# Mutating a nanobody against a Kitasatospora NUDIX protein

The target is a NUDIX domain-containing protein from Kitasatospora.

Target sequence: MRAPARRSPGPSHDTGPGLHLSTPGGARASPGTKTPPGPTCPEQAPRTDPAEEPWAPHPATSYVLCTDPGDRLLIVQAAGIGTWHLPGGVVEAGESPLDAVRREAREELGLVLDLVPDDLLGTEWAQARREGARDRIVFLWAGPMLSAADTDRIALQERELSAWRWADTGEAQRLLHPAVAARIRTPLQWPGRVTYQETRNGRTDPP

Starting nanobody binder: QVQLQESGGGLVQAGGSLRLSCAASGNIDDILSLGWYRQAPGKEREFVAAINTLGRTAYADSVKGRFTISRDNAKNTVYLQMNSLKPEDTAVYYCASGSLEYWGQGTQVTVSS

In silico complex, binder last:
């Protein structure tokens, strides 16, 4: 029993907004319109409503893999649901995925991480796991190798997280959601290069 | 089974340099880091340096600024560049996984004054 685990209440990192399931009852689109002209991206075309853009509004999420000298991974537990995941969260308006993971590490753990673009381990398109949820673009970052002094300074954000701990690879496989465990498998292998992955119905791309 | 093989040890004068290598083979999927430990006669084995699959490094205070650990991803090999060597660096140097489950056989480094 090596890493301390602290329990505190707080919101989940991976839970999307809007668990309320609304019946679709809005006005129907007008499907009988003619085929639109080919795609046009005018540089200065006036825009009256961003929601009229044809692009899918995928949220981005950004997470960090921190390690220790003993080959363990830093994992955090969402308050309420109690699931284990990586430090990180949703990319907010006005910030990049790198900005987001820096902010989340500071907010969730009180850690200041000097991450740079070359620390990117991979990206993933993750299909929504339930009806009404949105597909996500996931960014995964290489965190530092943390010392005991670093972890002694962790200040857990108790509104969102109930605990953090070190987990070896076997513990991480058991504790993390299977999609998260699959996400980190290839980036942790030697040699590490930036990867792109897709997850459908909870499964990573076929071998 | 994982095998770790060190090489590059030898005799060197104080102020000199050596480069150690550690080649890893076998089922290395669960090894997240490789590092160097050393043991001088009559002393306990001590940590020297480590590097992980994410490229992060750690060093003992006694070697910071003099030793550099690096990796060659294509060869599954980790290197320890030892500069400005001192007689107190004389030891058997071992390569090990971060979990300390796997160890090499060791390579002798001797620094003469």
């Amino acid at each position: 029993m090596r890493a301390p685990a602290r329990r505190s209440p707080g919101p989940s990192h991976d839970t999307g907004p809007g668990l309320h399931l609304s019946t679709p009852g809005g006005a129907r689109a007008s499907p009988g319109t003619k085929t639109p002209p080919g795609p046009t991206c005018p540089e200065q075309a006036p825009r009256t409503d961003p929601a009229e853009e044809p692009w899918a509004p995928h949220p981005a999420t950004s997470y960090v893999l921190c390690t220790d000298p003993g080959d363990r991974l830093l994992i955090v537990q969402a308050a309420g649901i109690g699931t284990w995941h990586l430090p990180g969260g949703v990319v907010e308006a006005g910030e990049s995925p790198l900005d987001a993971v820096r902010r989340e590490a500071r907010e969730e753990l009180g850690l200041v991480l000097d991450l740079v673009p070359d620390d990117l381990l991979g990206t993933e398109w993750a299909q929504a796991r339930r009806e009404g949820a949105r597909d996500r673009i996931v960014f995964l970052w290489a965190g530092p190798m943390l010392s005991a002094a670093d972890t002694d300074r962790i200040a857990l954000q108790e509104r969102e997280l109930s605990a953090w701990r070190w987990a070896d690879t076997g513990e991480a496989q058991r504790l993390l959601h299977p999609a998260v465990a699959a996400r980190i498998r290839t980036p942790l292998q030697w040699p590490g290069r930036v990867t792109y992955q897709e997850t459908r119905n909870g499964r990573t791309d076929p071998p | 089974q994982v095998q770790l093989q060190e090489s590059g040890g030898g005799l060197v004068q104080a102020g000199g340099s050596l480069r150690l290598s550690c080649a890893a083979s076998g089922n290395i999927d669960d090894i997240l880091s490789l590092g160097w430990y050393r043991q001088a006669p009559g002393k306990e084995r001590e940590f020297v340096a480590a590097i992980n699959t994410l490229g992060r490094t750690a060093y003992a205070d006694s070697v910071k600024g003099r030793f550099t650990i690096s990796r060659d991803n294509a060869k599954n090999t980790v290197y320890l560049q030892m500069n400005s060597l001192k007689p107190e660096d004389t030891a058997v140097y071992y390569c090990a996984s971060g979990s300390l489950e796997y160890w090499g056989q060791g390579t002798q480094v001797t620094v003469s004054s």

Nothing here is measured in a lab: both the structures and the outcomes are computer predictions.

## 1. p.Ala58Leu

Could p.Ala58Leu cost the binder some of its grip on the target?

No, the predicted grip tightens. In the binder's CDR2 loop, Ala58 only grazes target Met145, whereas leucine rests against target Pro69, Met145 and Ser147. The longer nonpolar side chain probably covers surface that alanine cannot reach. The pose also shifts: binder Leu54 gains contact with target Leu188, while binder Thr53 loses its hydrogen bond to that residue's backbone and its packing against target Leu188 and Gln189. This mutant replaces the starting design as the reference, the best design so far, on which new mutations are made and judged.

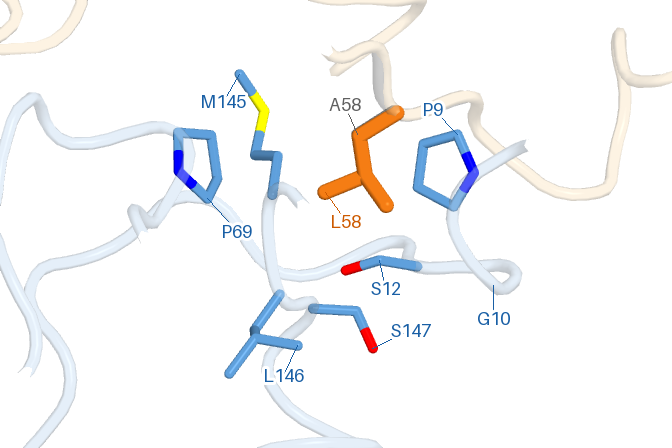
The p.Ala58Leu site, with the old binder laid onto the new pose, shows the old side chain in gray, the new in orange, and target residues including Pro69, Met145 and Ser147 in blue. Throughout, dashed lines are the polar contacts of just the one model drawn; the description keeps to bonds found in a majority of the models.

## 2. p.Thr53Ile

What consequence does p.Thr53Ile have for binding?

Binding is predicted to become stronger. In the reference, Thr53 of CDR2 only brushes target Leu188 and Pro191. Isoleucine settles against Leu188, and in the shifted pose binder Leu54 reaches target Pro187. With the threonine's hydrogen bond already gone, a fully nonpolar side chain plausibly suits this hydrophobic patch better. The mutation is kept.

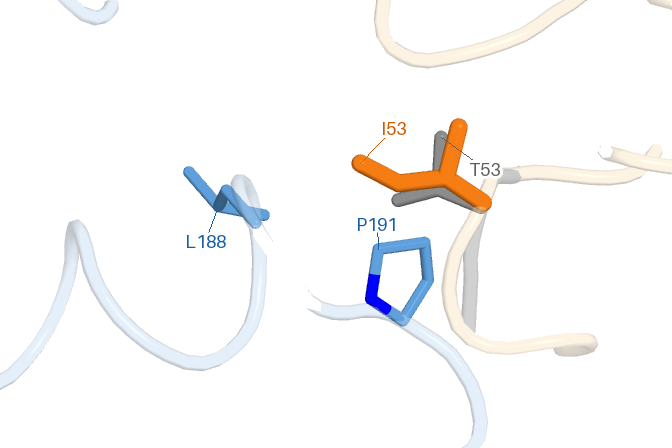
The p.Thr53Ile mutation is shown beside target Leu188 and Pro191.

## 3. p.Leu32His, p.Thr57Trp and p.Gly98Asn

May I ask whether the mutant with p.Leu32His, p.Thr57Trp and p.Gly98Asn should bind worse than the reference?

Yes, it is expected to bind worse. In CDR1, Leu32 makes a backbone hydrogen bond to target Asp71 and lies against target Asp71, Thr169 and Leu188, but histidine keeps only faint contact. Binder Trp57 reaches target Arg6 and Arg7, where threonine only skimmed target Met145, and Asn98 in CDR3 stays peripheral. The pose shifts, and binder Arg56 loses its hydrogen bond to target Gly143. No single mutation can be blamed, and none is kept.

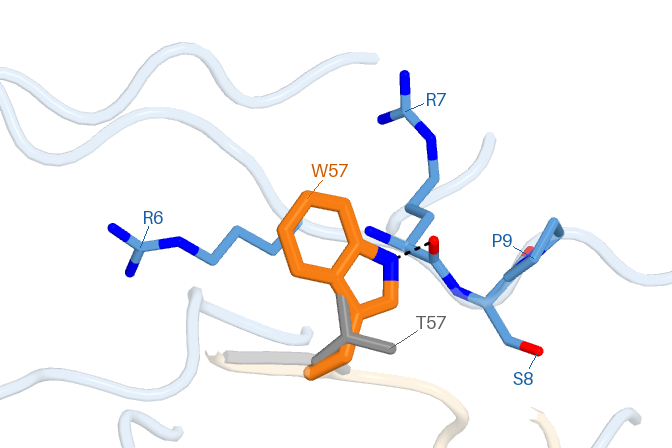
The p.Thr57Trp mutation is shown with target Arg6, Arg7, Ser8 and Pro9.

## 4. p.Asp30Gly

Is the nanobody a worse binder than the reference after p.Asp30Gly?

No, it is predicted to bind about the same. This CDR1 position hardly meets target Asp71 as either aspartate or glycine, so its side chain seems to contribute little. The reference keeps Asp30.

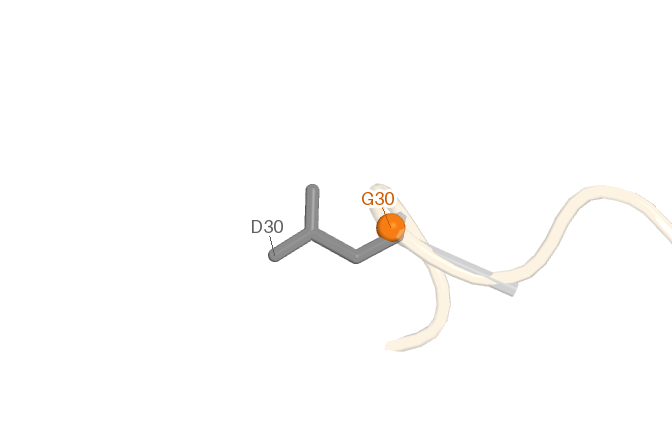
The p.Asp30Gly site is shown with no target residue near enough to draw.

## 5. p.Asn52Asp

If you don't mind my asking, does p.Asn52Asp reduce how well the binder holds on?

Yes, the modelled hold is greatly reduced. Both residues at this CDR2 position hydrogen-bond to target Thr67 and lie against target Met145, so the direct contacts do not explain the drop. Nearby, binder Ile53, Leu54 and Arg56 lose packing against target Leu188, Pro187 and Gly143, respectively. Possibly a negative charge is costly to shield from water here, near an acidic stretch of the target. Asn52 stays.

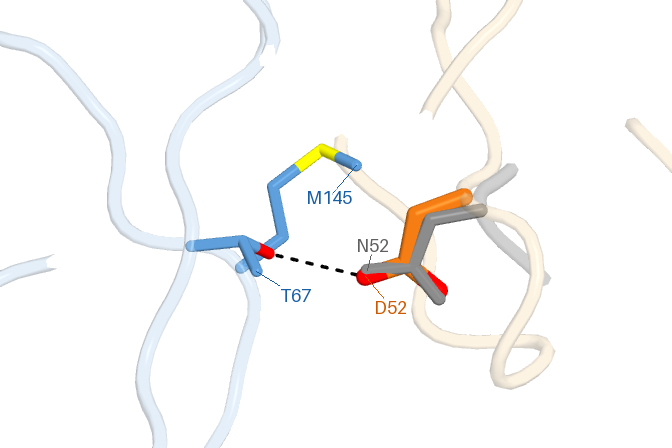
The p.Asn52Asp mutation is shown with target Thr67 and Met145.

## 6. p.Leu32Ile, p.Leu54Phe and p.Arg56Lys

Could p.Leu32Ile, p.Leu54Phe and p.Arg56Lys together cost the binder some grip?

No, the computed grip tightens. Binder Ile32 keeps the contacts that leucine made. Binder Leu54 lay against target Leu121 and Pro187, and phenylalanine extends this to target Leu65, Ala142, Leu188 and Pro191. Binder Lys56 retains arginine's salt bridge to target Asp119 but loses the hydrogen bonds to the backbone of target Ala142 and Gly143. Binder Ile53 also gains target Pro191.

An aromatic ring filling a hydrophobic hollow is a plausible explanation, although no mutant tests it alone. All three mutations enter the reference.

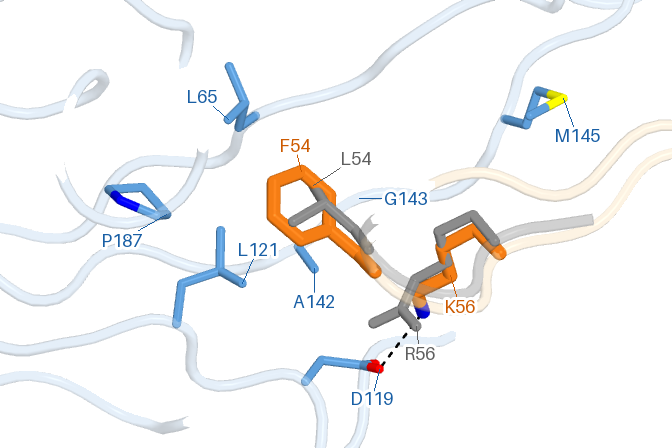
The p.Arg56Lys and p.Leu54Phe mutations are shown among target residues including Leu65, Asp119, Leu121, Ala142 and Pro187.

## 7. p.Lys56Leu

What does p.Lys56Leu do to binding?

Predicted binding becomes weaker. Binder Lys56 pairs with target Asp119 and runs along target Ala142, Gly143 and Pro144, whereas the shorter, uncharged leucine keeps only Pro144. Binder Ile32 also slips off target Thr169, but the lost salt bridge is the likelier cause. Lys56 stays.

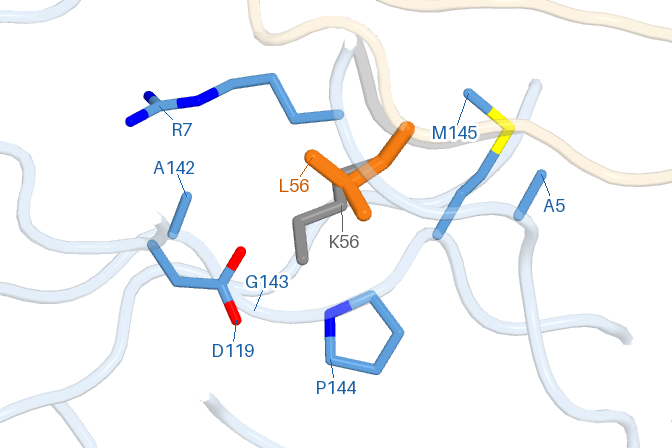
The p.Lys56Leu mutation is shown near target Asp119, Ala142, Gly143 and Pro144.

## 8. p.Ser33Gly, p.Asn52Leu and p.Lys56Arg

Should we expect the mutant with p.Ser33Gly, p.Asn52Leu and p.Lys56Arg to bind worse than the reference?

Yes, far worse in the prediction. The mutant cannot be placed reliably on the target, so its contacts are unknown. Glycine and leucine lack the polar side chains with which binder Ser33 and Asn52 hydrogen-bond to target Asp71 and Thr67. Since arginine served at position 56 in earlier references, suspicion falls on the other two mutations, though neither is isolated. The reference is unchanged.

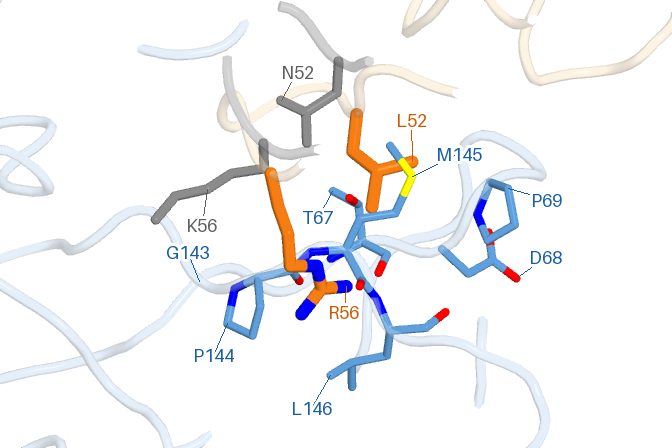
The p.Lys56Arg and p.Asn52Leu mutations are laid onto the earlier design's pose, near target Thr67, Pro69, Pro144 and Met145.

## 9. p.Ser99Asn

Does p.Ser99Asn leave a worse binder than the reference?

No, modelled binding is about the same. Serine and asparagine at this CDR3 position both sit at the fringe of target Gly70 and Asp71. Binder Ile32 loses its contact with target Thr169 at no evident cost. The mutation is not carried forward.

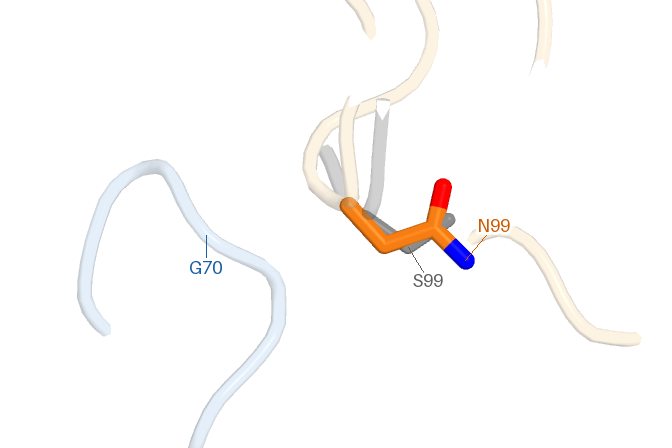
The p.Ser99Asn mutation is shown beside target Gly70.

## 10. p.Lys56Trp

May I ask whether p.Lys56Trp reduces the binder's hold on the target?

Yes, the predicted hold is reduced. Tryptophan spreads over target Ala5, Arg6, Leu115, Gly143 and Pro144 and hydrogen-bonds to the backbone of target Ala142 and Gly143. However, lysine's salt bridge to target Asp119 is gone, as is binder Ile32's contact with target Thr169. Together with the leucine mutant, this suggests that positive charge matters more here than added surface. Lys56 stays.

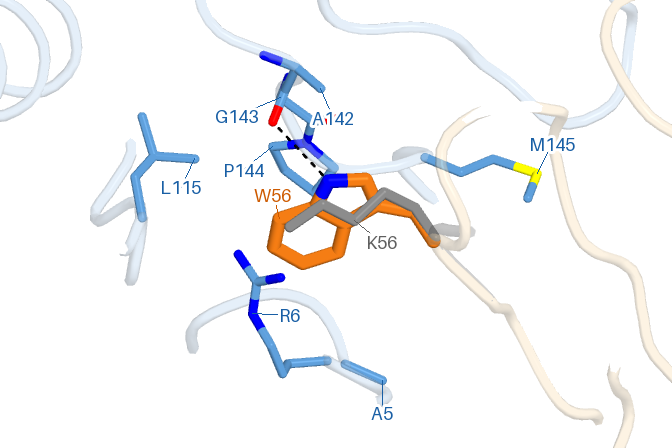
The p.Lys56Trp site, with the old binder laid onto the new pose, is shown near target Ala5, Arg6, Leu115, Gly143 and Pro144.

## 11. p.Ile31Pro, p.Ile32Phe and p.Ile53Ser

Could p.Ile31Pro, p.Ile32Phe and p.Ile53Ser cost the binder some of its grip?

Yes, the modelled grip loosens. Binder Pro31 leans on target Asp71 and Leu188, where isoleucine made little contact. Binder Phe32 gives up the backbone hydrogen bond to Asp71 along with its packing, and binder Ser53 keeps target Pro191 but loses Leu188. A small polar residue at 53 may suit that patch poorly, and proline may distort CDR1, but the effects are not separated here. None of the three is kept.

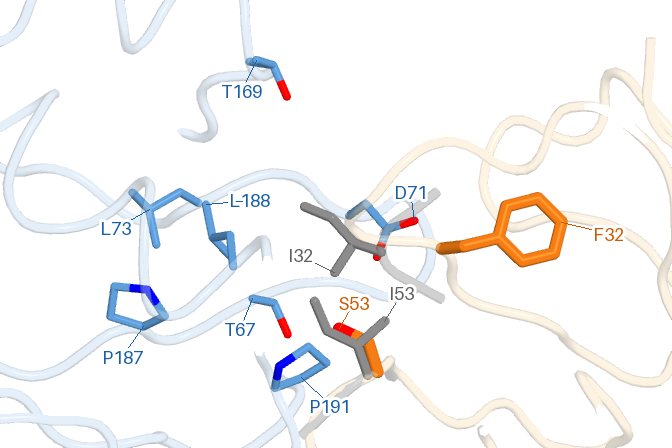
The p.Ile32Phe and p.Ile53Ser mutations are shown with target residues including Asp71, Thr169, Leu188 and Pro191.

## 12. p.Ala50Gly, p.Phe54Pro and p.Gly98Phe

What consequence do p.Ala50Gly, p.Phe54Pro and p.Gly98Phe have for binding?

Binding is predicted to become much weaker. Binder Gly50 all but loses alanine's contact with target Met145, and binder Pro54 no longer reaches target Leu65, Pro187 or Pro191. Binder Ser33 also loses a hydrogen bond to target Asp71, and binder Asn52 comes away from Met145. New backbone hydrogen bonds, from binder Phe98 to target Asp71 and binder Asp30 to target Thr169, do not compensate. Thinner CDR2 packing is a plausible cause, though the three mutations are only tested together. All are dropped.

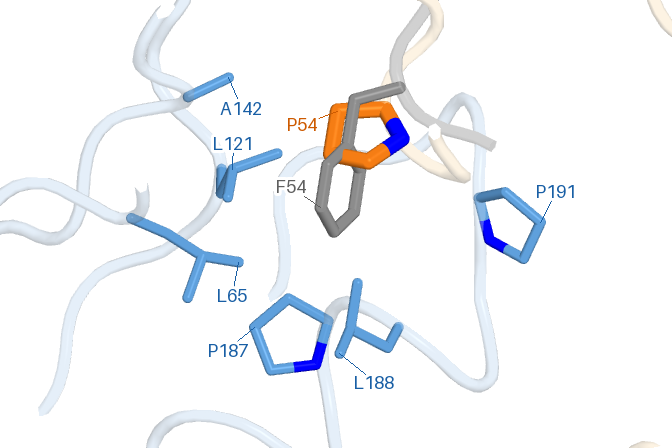
The p.Phe54Pro mutation is shown among target Leu65, Leu121, Ala142, Pro187, Leu188 and Pro191.

## 13. p.Ile32Phe

Should the mutant with p.Ile32Phe alone bind worse than the reference?

No, it is expected to bind about the same. Phenylalanine loses the backbone hydrogen bond to target Asp71, still lies against target Asp71 and Leu188, and trades target Thr169 for Thr67. Binder Phe47 gains contact with target Pro69. This tolerance suggests that mutant 11 suffers from its other mutations or from the combination. Ile32 stays.

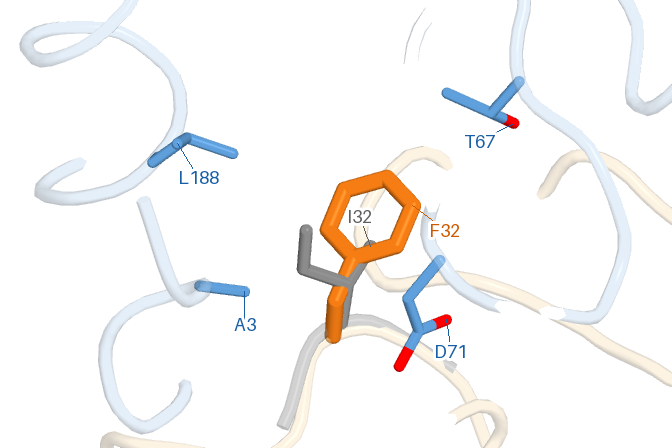
The p.Ile32Phe site, with the old binder laid onto the new pose, is shown near target Thr67, Asp71 and Leu188.

## 14. p.Ile31Pro, p.Lys56Leu and p.Thr57Glu

Is the nanobody a worse binder after p.Ile31Pro, p.Lys56Leu and p.Thr57Glu?

Yes, it is predicted to bind far worse, and no trustworthy pose emerges from which to read contacts. In the reference, Ile31 and Thr57 are marginal to the interface, while Lys56 pairs with target Asp119. Leucine at 56 is already unfavorable alone, and a rigid proline or an added negative charge may deepen the loss. The reference stands.

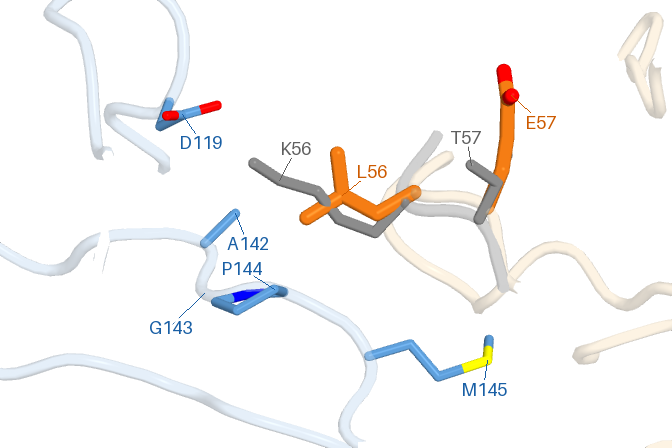
The p.Lys56Leu and p.Thr57Glu mutations are shown with target Asp119 and Ala142 through Met145.

## 15. p.Ile51Phe

Does p.Ile51Phe, if I may ask, reduce how well the binder holds on?

No, the computed hold is essentially unaffected. Either residue at this CDR2 position only skims target Met145, so the ring apparently adds little. Elsewhere, binder Phe47 gains target Pro69 and binder Ile32 loses target Thr169. The reference keeps Ile51.

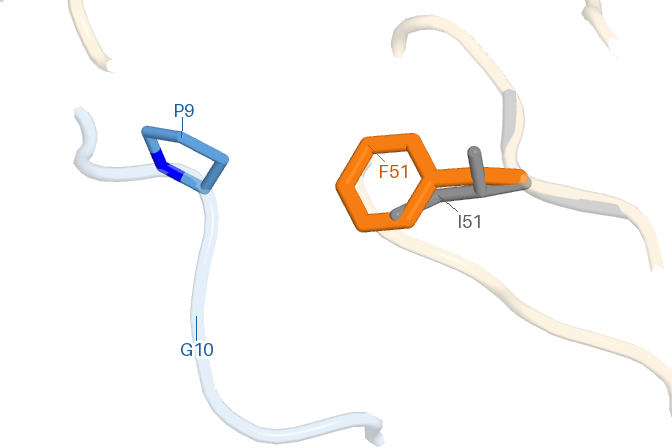
The p.Ile51Phe site, with the old binder laid onto the new pose, is shown near target Pro9 and Gly10.

## 16. p.Ser33His

Could p.Ser33His cost the binder some of its grip?

Yes, the predicted grip loosens sharply. Ser33 in CDR1 hydrogen-bonds to target Asp71 through both backbone and side chain. Histidine still bonds to Asp71, adds hydrogen bonds to target Thr67 and the backbone of target Asp68, and presses on target Pro69 and Met145. These richer contacts do not explain the loss, though the ring may crowd a site sized for serine. Ser33 stays.

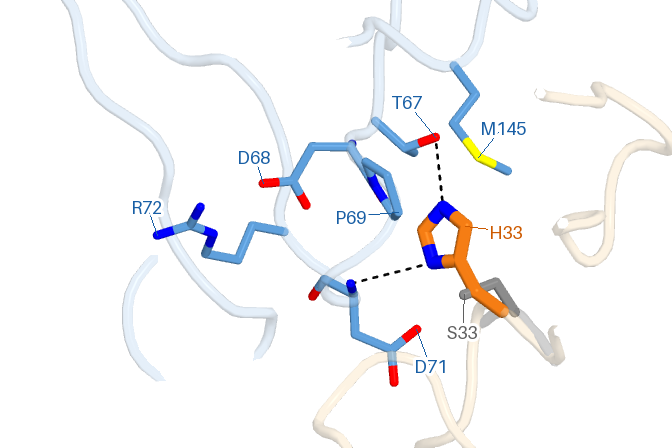
The p.Ser33His mutation is shown among target Thr67, Asp68, Pro69, Asp71, Arg72 and Met145.

## What does this target want from a binder?

The best design is mutant 6, which carries p.Leu32Ile, p.Thr53Ile, p.Leu54Phe, p.Arg56Lys and p.Ala58Leu. It is predicted to bind far better than the start, with a confidently modelled interface.

Final sequence: QVQLQESGGGLVQAGGSLRLSCAASGNIDDIISLGWYRQAPGKEREFVAAINIFGKTLYADSVKGRFTISRDNAKNTVYLQMNSLKPEDTAVYYCASGSLEYWGQGTQVTVSS

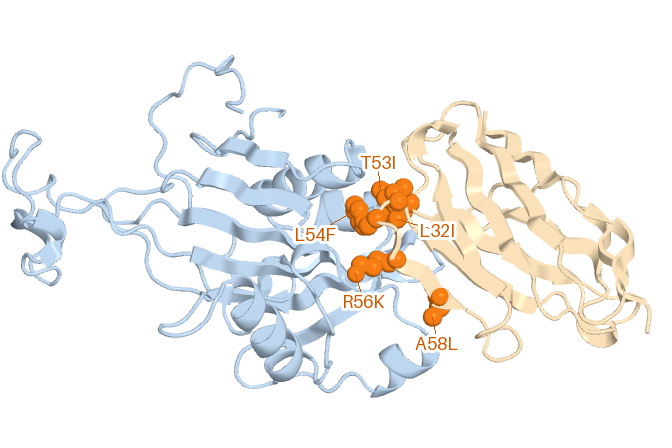
The whole final complex shows the target in pale blue and the binder in pale orange, with side chains that differ from the start as orange spheres.

The predictions favor an interface carried mainly by CDR2, with help from CDR1 and little from CDR3. They favor sizeable nonpolar side chains at three binder positions: Ile53 against target Leu188 and Pro191, Leu58 against target Pro69 and Met145, and Phe54 among target Leu65, Leu121, Ala142 and Pro187. Single mutations support the first two, while the evidence for Phe54 comes only from combinations.

They also favor a small polar Ser33 facing target Asp71, a neutral Asn52 facing target Thr67, and a positive charge at binder position 56 facing target Asp119. Binder position 32 accepts several hydrophobic residues, and the single mutations at 30, 51 and 99 make little predicted difference.

The changes to avoid, on these predictions, are bulk at binder position 33, a negative charge at 52 and loss of the charge at 56, even when the replacement touches more of the target.